Researcher: A tyrosine stands out as the only aromatic residue in this site, on an ATP-binding protein from Siccibacter. The target sequence is MSDTLHPHRMTLPSDLNSLSPLGMALRDYVAPLGVAESWIYPLDLALCEAAANVILHGYPTRRDASFEVVFSQQHNAVSVTLVDNGIPIPADKIPPAEPEETLPLDAVMIDGRGLYLIYRCVDEVRYWQSEQGNHLMLTRRLPP

The starting minibinder, 76 residues long, is MSARRRRFVRAADRLFRLLRGSGDRRIRRRASRSRRRARSLSMPERFLVLRRLAFVFDTKATDPFMEIREIYYEPD

Folding the sequences together gives this model.
């Protein structure tokens, strides 16, 4: 079947109060798929960490800025793409370093941009720049 | 402080107490540090910290975290 969800786009102010409507929008988008909260939560966490990165680091002195969110579905995965025109994530922080030890709790919590956590929560992370701005795409595969 | 914010703070304190009761010393220390840092944060920032903790310590299905999430997403 080719019954995938149509893409959904929204724009949000560069303001931490946008994180609540963002999480609700994700849940509204995936609701027809019938996925459990245990599937949604890692994607929601990664998305909110990514959005907080844009808000706090992409636009540190501009409070009238905004960013775009694009929800989309492929056959067996959901993708959420953040588009912003702020300061890009530095190239030396992407991808984040893997801890060399067993998963130390502090390594997850030390990352000031949440990048390690984002990479741990989803199946694929892509980051690129274009004429439309910085693009961060987070992809999580649907359960079987 | 609004009623919703007070409920959020109380539910967050229950999660911190759960984590501080862990047999794992690393979990207890991290929970205490995160609680102290969270005191000065806005509600959205606090929720980011709490989600991060719930994911790292695999407590996202606990009664306190479920309550935190429900309060956070309440319409107002």
């Amino acid at each position: 079947m080719s019954d995938t969800l149509h893409p959904h786009r929204m724009t949000l102010p560069s303001d931490l109060n946008s994180l609540s409507p963002l999480g609700m929008a994700l849940r509204d988008y995936v609701a027809p798929l019938g996925v459990a909260e245990s599937w949604i939560y890692p994607l929601d966490l990664a998305l909110c960490e990514a959005a907080a990165n844009v808000i706090l680091h992409g636009y540190p002195t501009r409070r009238d800025a905004s960013f775009e969110v694009v929800f989309s579905q492929q056959h067996n995965a959901v993708s959420v793409t953040l588009v912003d025109n702020g300061i890009p994530i530095p190239a030396d922080k992407i991808p984040p370093a893997e801890p060399e030890e067993t998963l130390p709790l502090d390594a997850v919590m030390i990352d000031g941009r949440g990048l390690y956590l984002i990479y741990r929560c989803v199946d694929e992370v892509r980051y690129w720049q274009s004429e439309q701005g910085n693009h961060l795409m987070l992809t999580r595969r649907l359960p079987p | 402080m609004s009623a919703r914010r007070r409920r959020f703070v109380r539910a967050a304190d229950r999660l911190f107490r759960l984590l501080r009761g862990s047999g794992d010393r690393r979990i207890r220390r991290r929970a205490s540090r995160s609680r102290r840092r969270a005191r000065s944060l806005s509600m959205p920032e606090r929720f980011l910290v709490l989600r991060r903790l719930a994911f790292v310590f695999d407590t996202k299905a606990t009664d306190p975290f479920m309550e935190i999430r429900e309060i956070y997403y309440e319409p107002d």

What kind of evidence do we have?

Modeller: Every structure and binding effect here is computed, and none is measured. The starting design has no reliably predicted position on the target.

Researcher: What does R51S do, in the binder's third helix?

Modeller: Computed binding goes up, making this the incumbent, the best design so far. S51 settles against that tyrosine, target Y41, and hydrogen-bonds to it through its own backbone. Arginine may be too bulky for such a close approach.

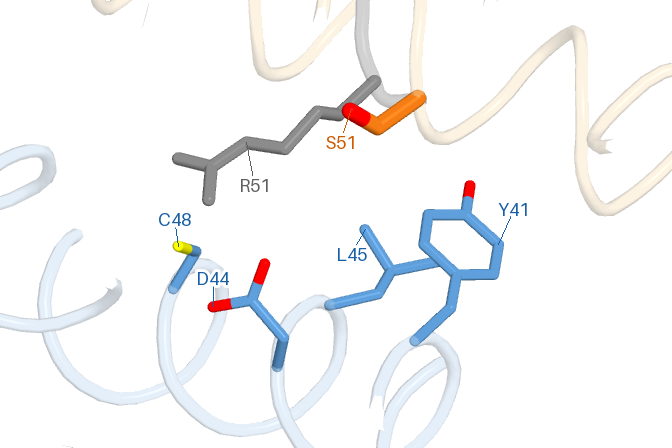
R51S near target Y41, D44 and L45, with the old side chain gray, the new one orange and target residues blue. Only one of the repeated predictions is pictured each time, with dashes for its possible hydrogen bonds; the text counts only contacts that most of the models share.

Researcher: And R30T/R52Y, in the second and third helices?

Modeller: Predicted binding is sharply reduced, so both are dropped. Binder R30 has no steady contact, but R52 forms a salt bridge with target E49, touches L117 and hydrogen-bonds to the V108 backbone. The variant has no dependable pose, and the pairing obscures which change is responsible.

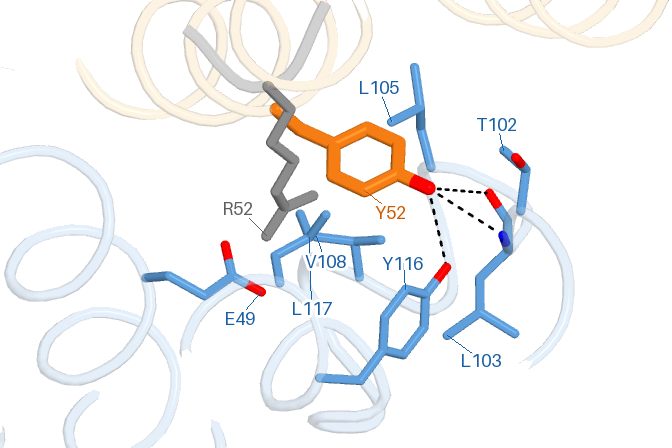
R52Y near target E49, V108 and L117.

Researcher: How about E45P/R52Q, both in the third helix?

Modeller: It comes out far behind the incumbent in the prediction, again without a settled pose. Glutamine lacks the charge to pair with target E49, and proline could distort the helix where binder E45 meets target L16. Either might be the cause.

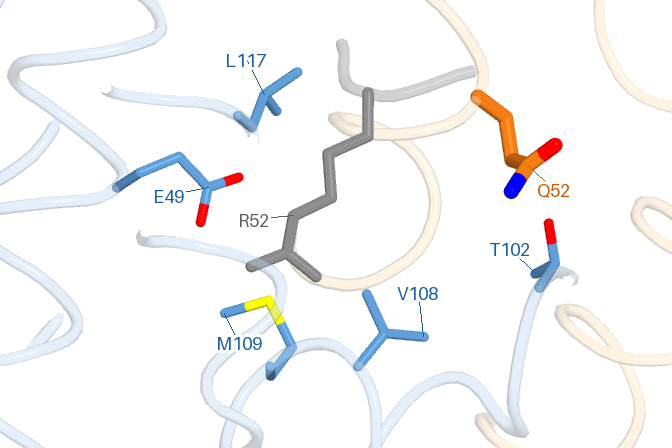
R52Q laid onto the earlier design's pose, near target E49, V108 and L117.

Researcher: What follows from Y72F, in the fourth helix?

Modeller: It is predicted to stabilize the complex and is kept. The ring still rests on target L19 and S20, and its backbone still bonds to S20, though a hydrogen bond to the S20 backbone goes. Binder P44 also reaches target N17. A wholly nonpolar ring may suit the neighbouring leucine.

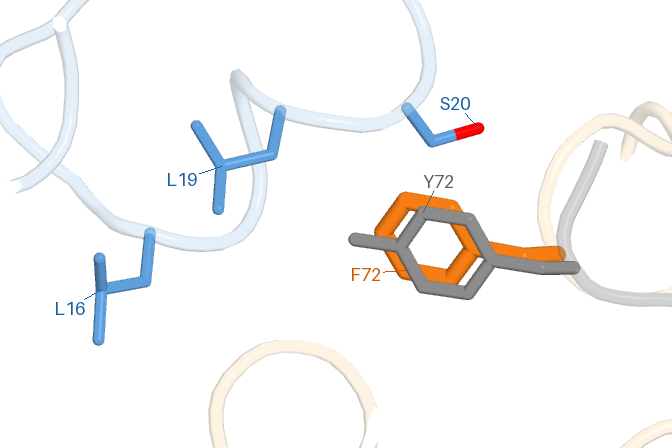
Y72F near target L16, L19 and S20.

Researcher: What about R52Y alone?

Modeller: Computed binding goes down steeply, so R52 stays. With no other change involved, the model can no longer place the binder. Tyrosine presumably cannot replace the positive charge facing target E49.

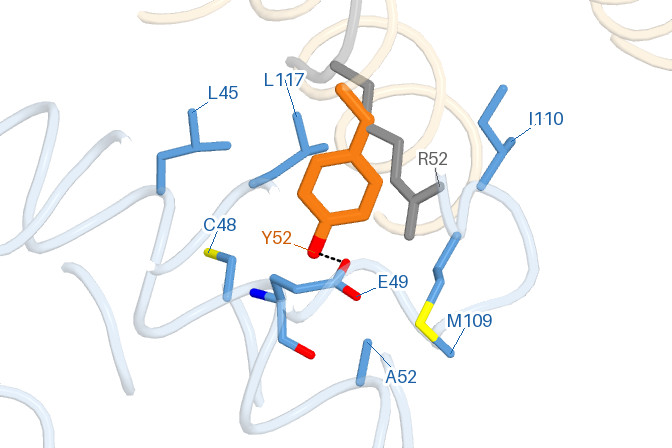
R52Y near target E49, M109 and L117.

Researcher: And E45Q/K60A, which includes a loop position?

Modeller: Predicted binding is improved, giving a new incumbent. Binder Q45 still meets target L16, and A60 still meets Y41, while R52 loses its bond to the target's V108 backbone. Removing charges beside nonpolar surface may help, but the contacts don't explain the gain.

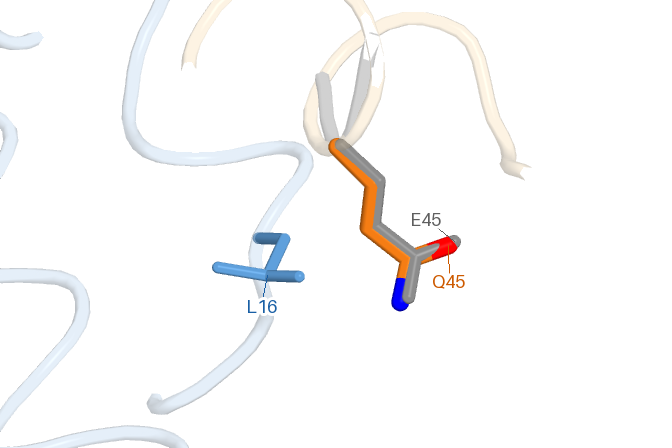
E45Q beside target L16.

Researcher: How does R30L/Q45L/Y73F fare?

Modeller: Predicted binding is essentially unchanged, and the incumbent stands. Binder L30 adds target L105 to its M109 contact, and L45 stays on target L16. In the fourth helix, F73 keeps the tyrosine's place along target S20, G23, M24 and R27, minus the hydrogen bond to D44. Gains and losses may cancel.

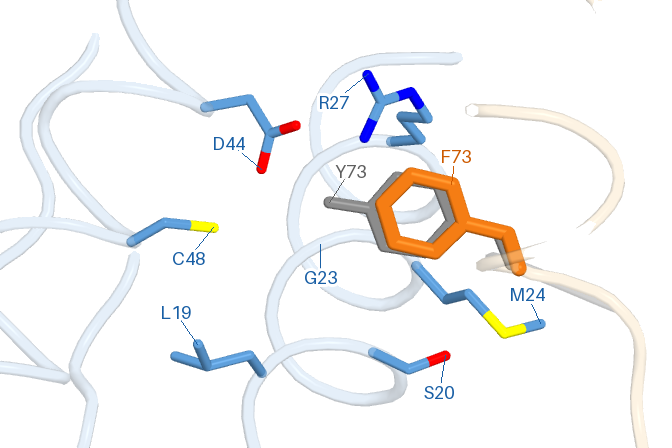
Y73F near target G23, M24, R27 and D44.

Researcher: What happens with F55I/Y73W?

Modeller: The variant is predicted to bind more weakly and is set aside. In the third helix, I55 retains the phenylalanine's contacts with target L45, L117 and C121. Binder W73 loses target S20, M24 and the hydrogen bond to D44, and S51 loses its bond to Y41. New contacts elsewhere apparently don't compensate.

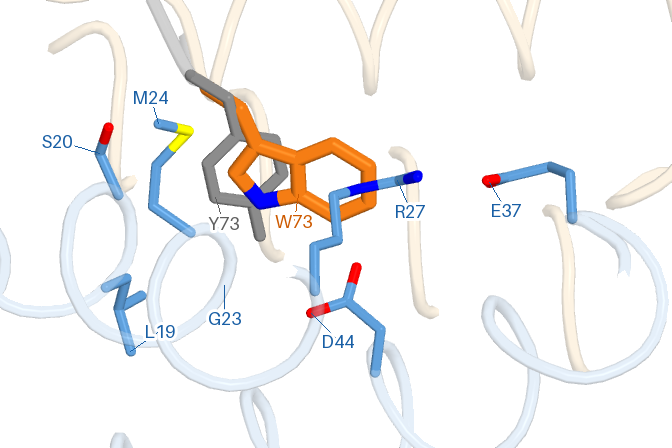
Y73W near target S20, M24, R27 and D44.

Researcher: And L48F, in the third helix?

Modeller: It is predicted to destabilize the complex severely, so the leucine stays. Binder L48 nestles against target L19 and C48, whereas the variant has no trustworthy placement. The space probably cannot take a rigid ring.

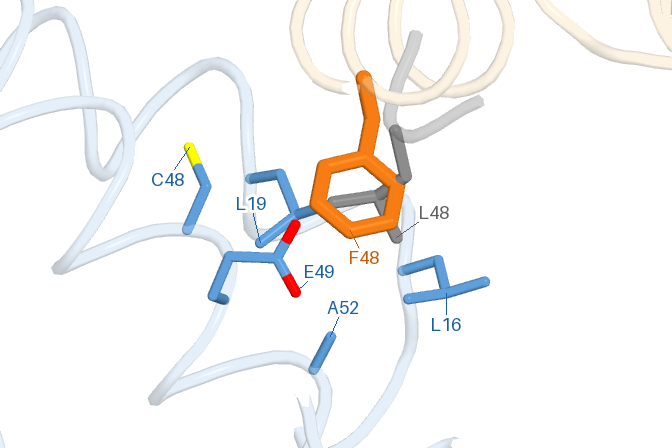
L48F near target L19, C48 and E49.

Researcher: What about R37K/Y73L?

Modeller: That comes out ahead in the prediction and becomes the incumbent. Neither residue at binder position 37, in the second helix, makes steady contact. L73 covers target G23, M24 and R27, giving up S20 and D44, while the backbone of binder F55 gains a hydrogen bond to target Y41. A smaller side chain may seat better here, though neither change is isolated.

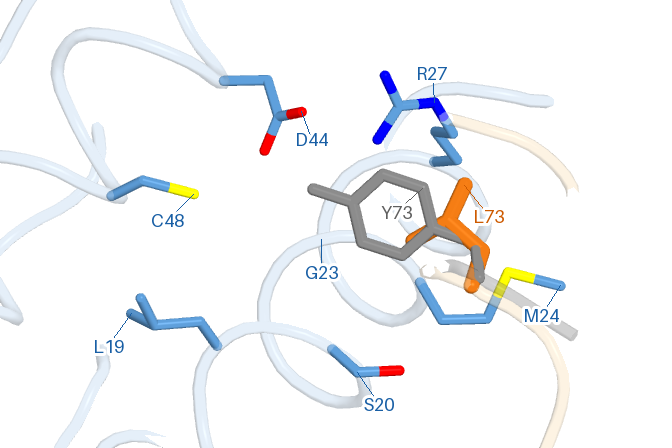
Y73L near target G23, M24 and R27.

Researcher: Does anything shift with S34A/R52Y?

Modeller: Computed binding goes down a long way, and both are rejected. Binder A34, in the second helix, only grazes target L105. Y52 reaches target L105 and L117, but the E49 salt bridge disappears, as does one between binder R30 and target D106. Nonpolar contact seems a poor substitute for charge pairing.

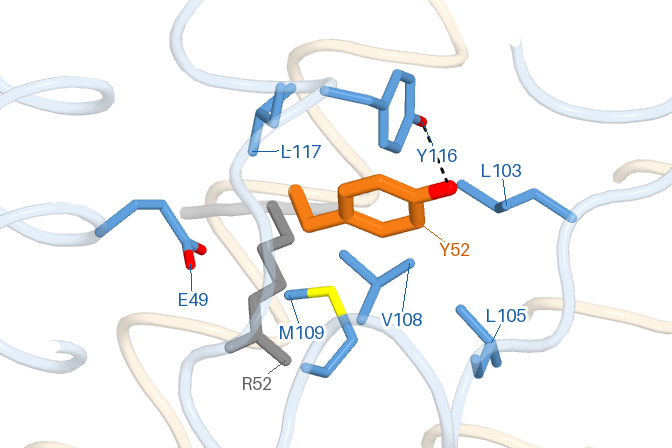
R52Y near target E49, L105 and L117.

Researcher: And R20E/R33A/V49L, spread over the first three helices?

Modeller: This design is predicted to bind more tightly and takes over as incumbent. Binder positions 20 and 33 make no steady contact before or after, and L49 merely brushes target V108. However, binder R52 regains its bond to the V108 backbone. The benefit may be indirect and cannot be assigned to one change.

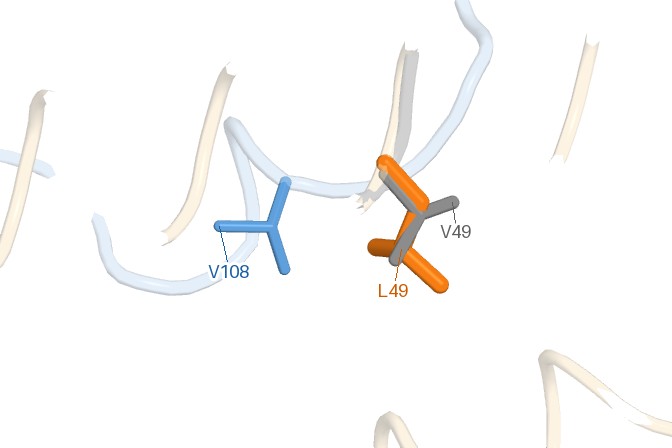
V49L beside target V108.

Researcher: What does S51A do?

Modeller: Predicted binding is greatly reduced, so serine stays. Binder A51 only skims target Y41 and L45. The backbone bonds from binder positions 51 and 55 to Y41 vanish, along with R52's bond to target V108. Smallness is evidently not enough, and the hydroxyl may help hold the local geometry.

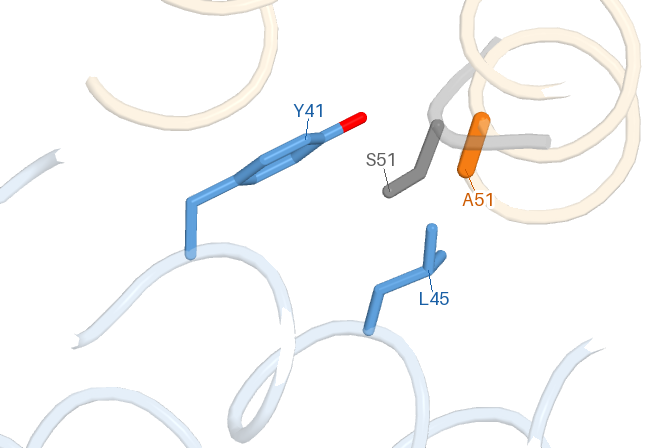
S51A near target Y41 and L45.

Researcher: How about F65L/F72R, both in the fourth helix?

Modeller: The pair falls far behind in the prediction and is discarded. Binder L65 loses the ring's contact with target Y41. R72 gains a salt bridge to target D44, but gives up the packing against L19 and S20 and sits near the positive R27. Losing either ring could be costly.

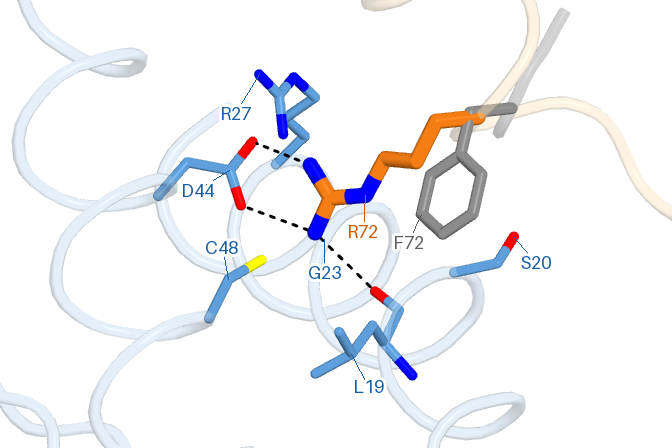
F72R near target L19, S20, R27 and D44.

Researcher: And Q45M/A54I/F55W, all in the third helix?

Modeller: Computed binding goes down heavily, leaving the incumbent in place. Binder M45 still meets target L16, and position 54 remains at the fringe of Y41. W55 picks up target P42 but loses L117, R120 and the backbone bond to Y41. The larger ring may fit poorly, though it isn't tested alone.

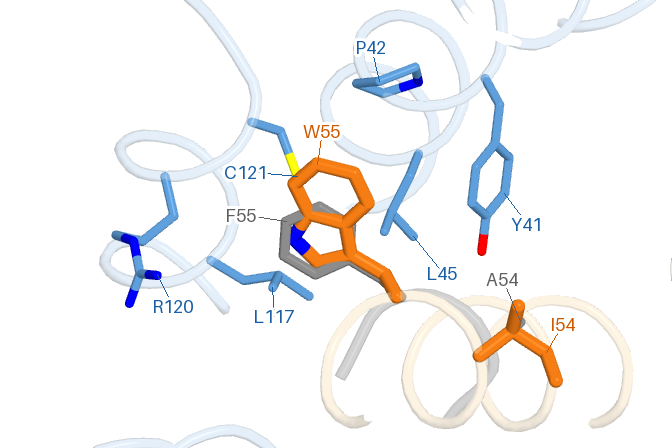
F55W and A54I near target Y41, P42, L45 and L117.

Researcher: What about F55M by itself?

Modeller: It is predicted to destabilize the complex substantially, so F55 stays. Methionine keeps target L45, L117 and C121 but loses Y41 and R120. Phenylalanine's shape seems to span this patch better than a flexible chain does.

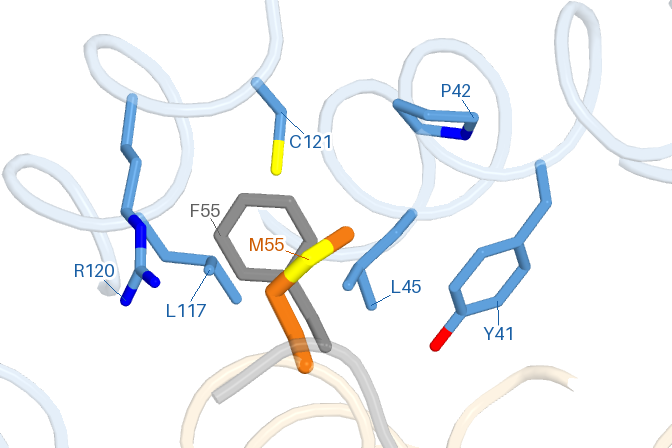
F55M near target Y41, L45, L117, R120 and C121.

Researcher: And R69W, in the fourth helix?

Modeller: The variant is predicted to bind much more weakly and is not kept. Binder R69 forms a salt bridge with target E37, despite the like charge of R27 nearby. Tryptophan trades that for contact with target R27, Y41, D44 and L45, while binder F55 loses Y41. It may be crowding its neighbour as well as sacrificing the charge pair.

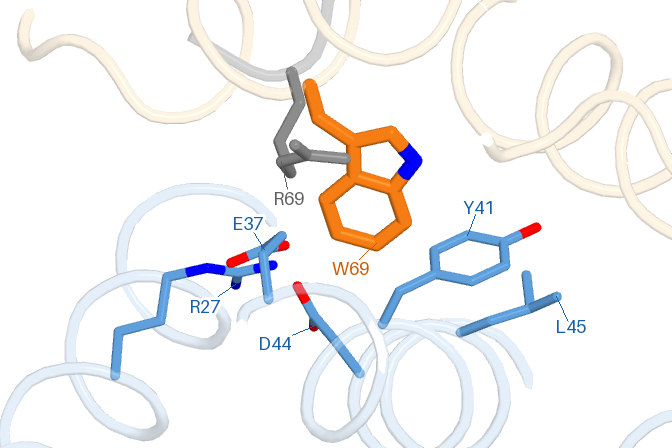
R69W near target R27, E37 and Y41.

Researcher: Which design is best overall?

Modeller: The one carrying R20E/R33A/R37K/E45Q/V49L/R51S/K60A/Y72F/Y73L. It comes out far ahead of the start in the prediction, with a confidently modelled interface. Its sequence is MSARRRRFVRAADRLFRLLEGSGDRRIRRRASASRRKARSLSMPQRFLLLSRLAFVFDTAATDPFMEIREIFLEPD

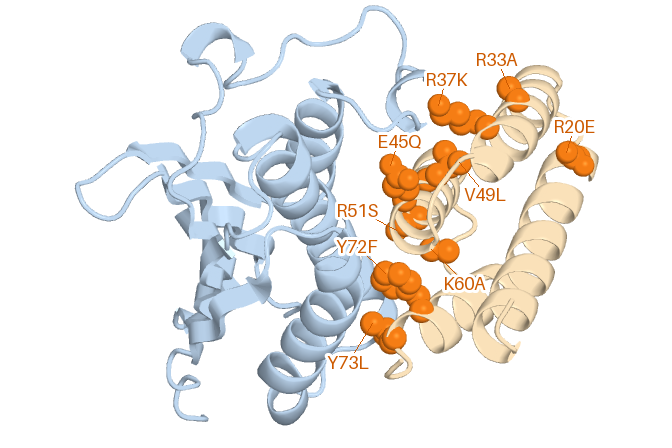
The final complex, with the target pale blue, the binder pale orange and side chains that differ from the start as orange spheres.

Researcher: So what does this target want from a binder?

Modeller: The predictions favor a close fit around target Y41, made by binder S51, F55, A60 and F65. Serine is preferred at 51, and phenylalanine at 55, where it also covers target L45, L117 and C121. They favor arginines at binder positions 52 and 69, paired with target E49 and E37. Nonpolar side chains complete the interface: leucine at 48 against target C48 and I110, phenylalanine at 72 against L19 and S20, and, less certainly, leucine at 73 along G23, M24 and R27.

They argue against a ring at 48, arginine or alanine at 51, methionine at 55, and trading either of those salt bridges for aromatic bulk.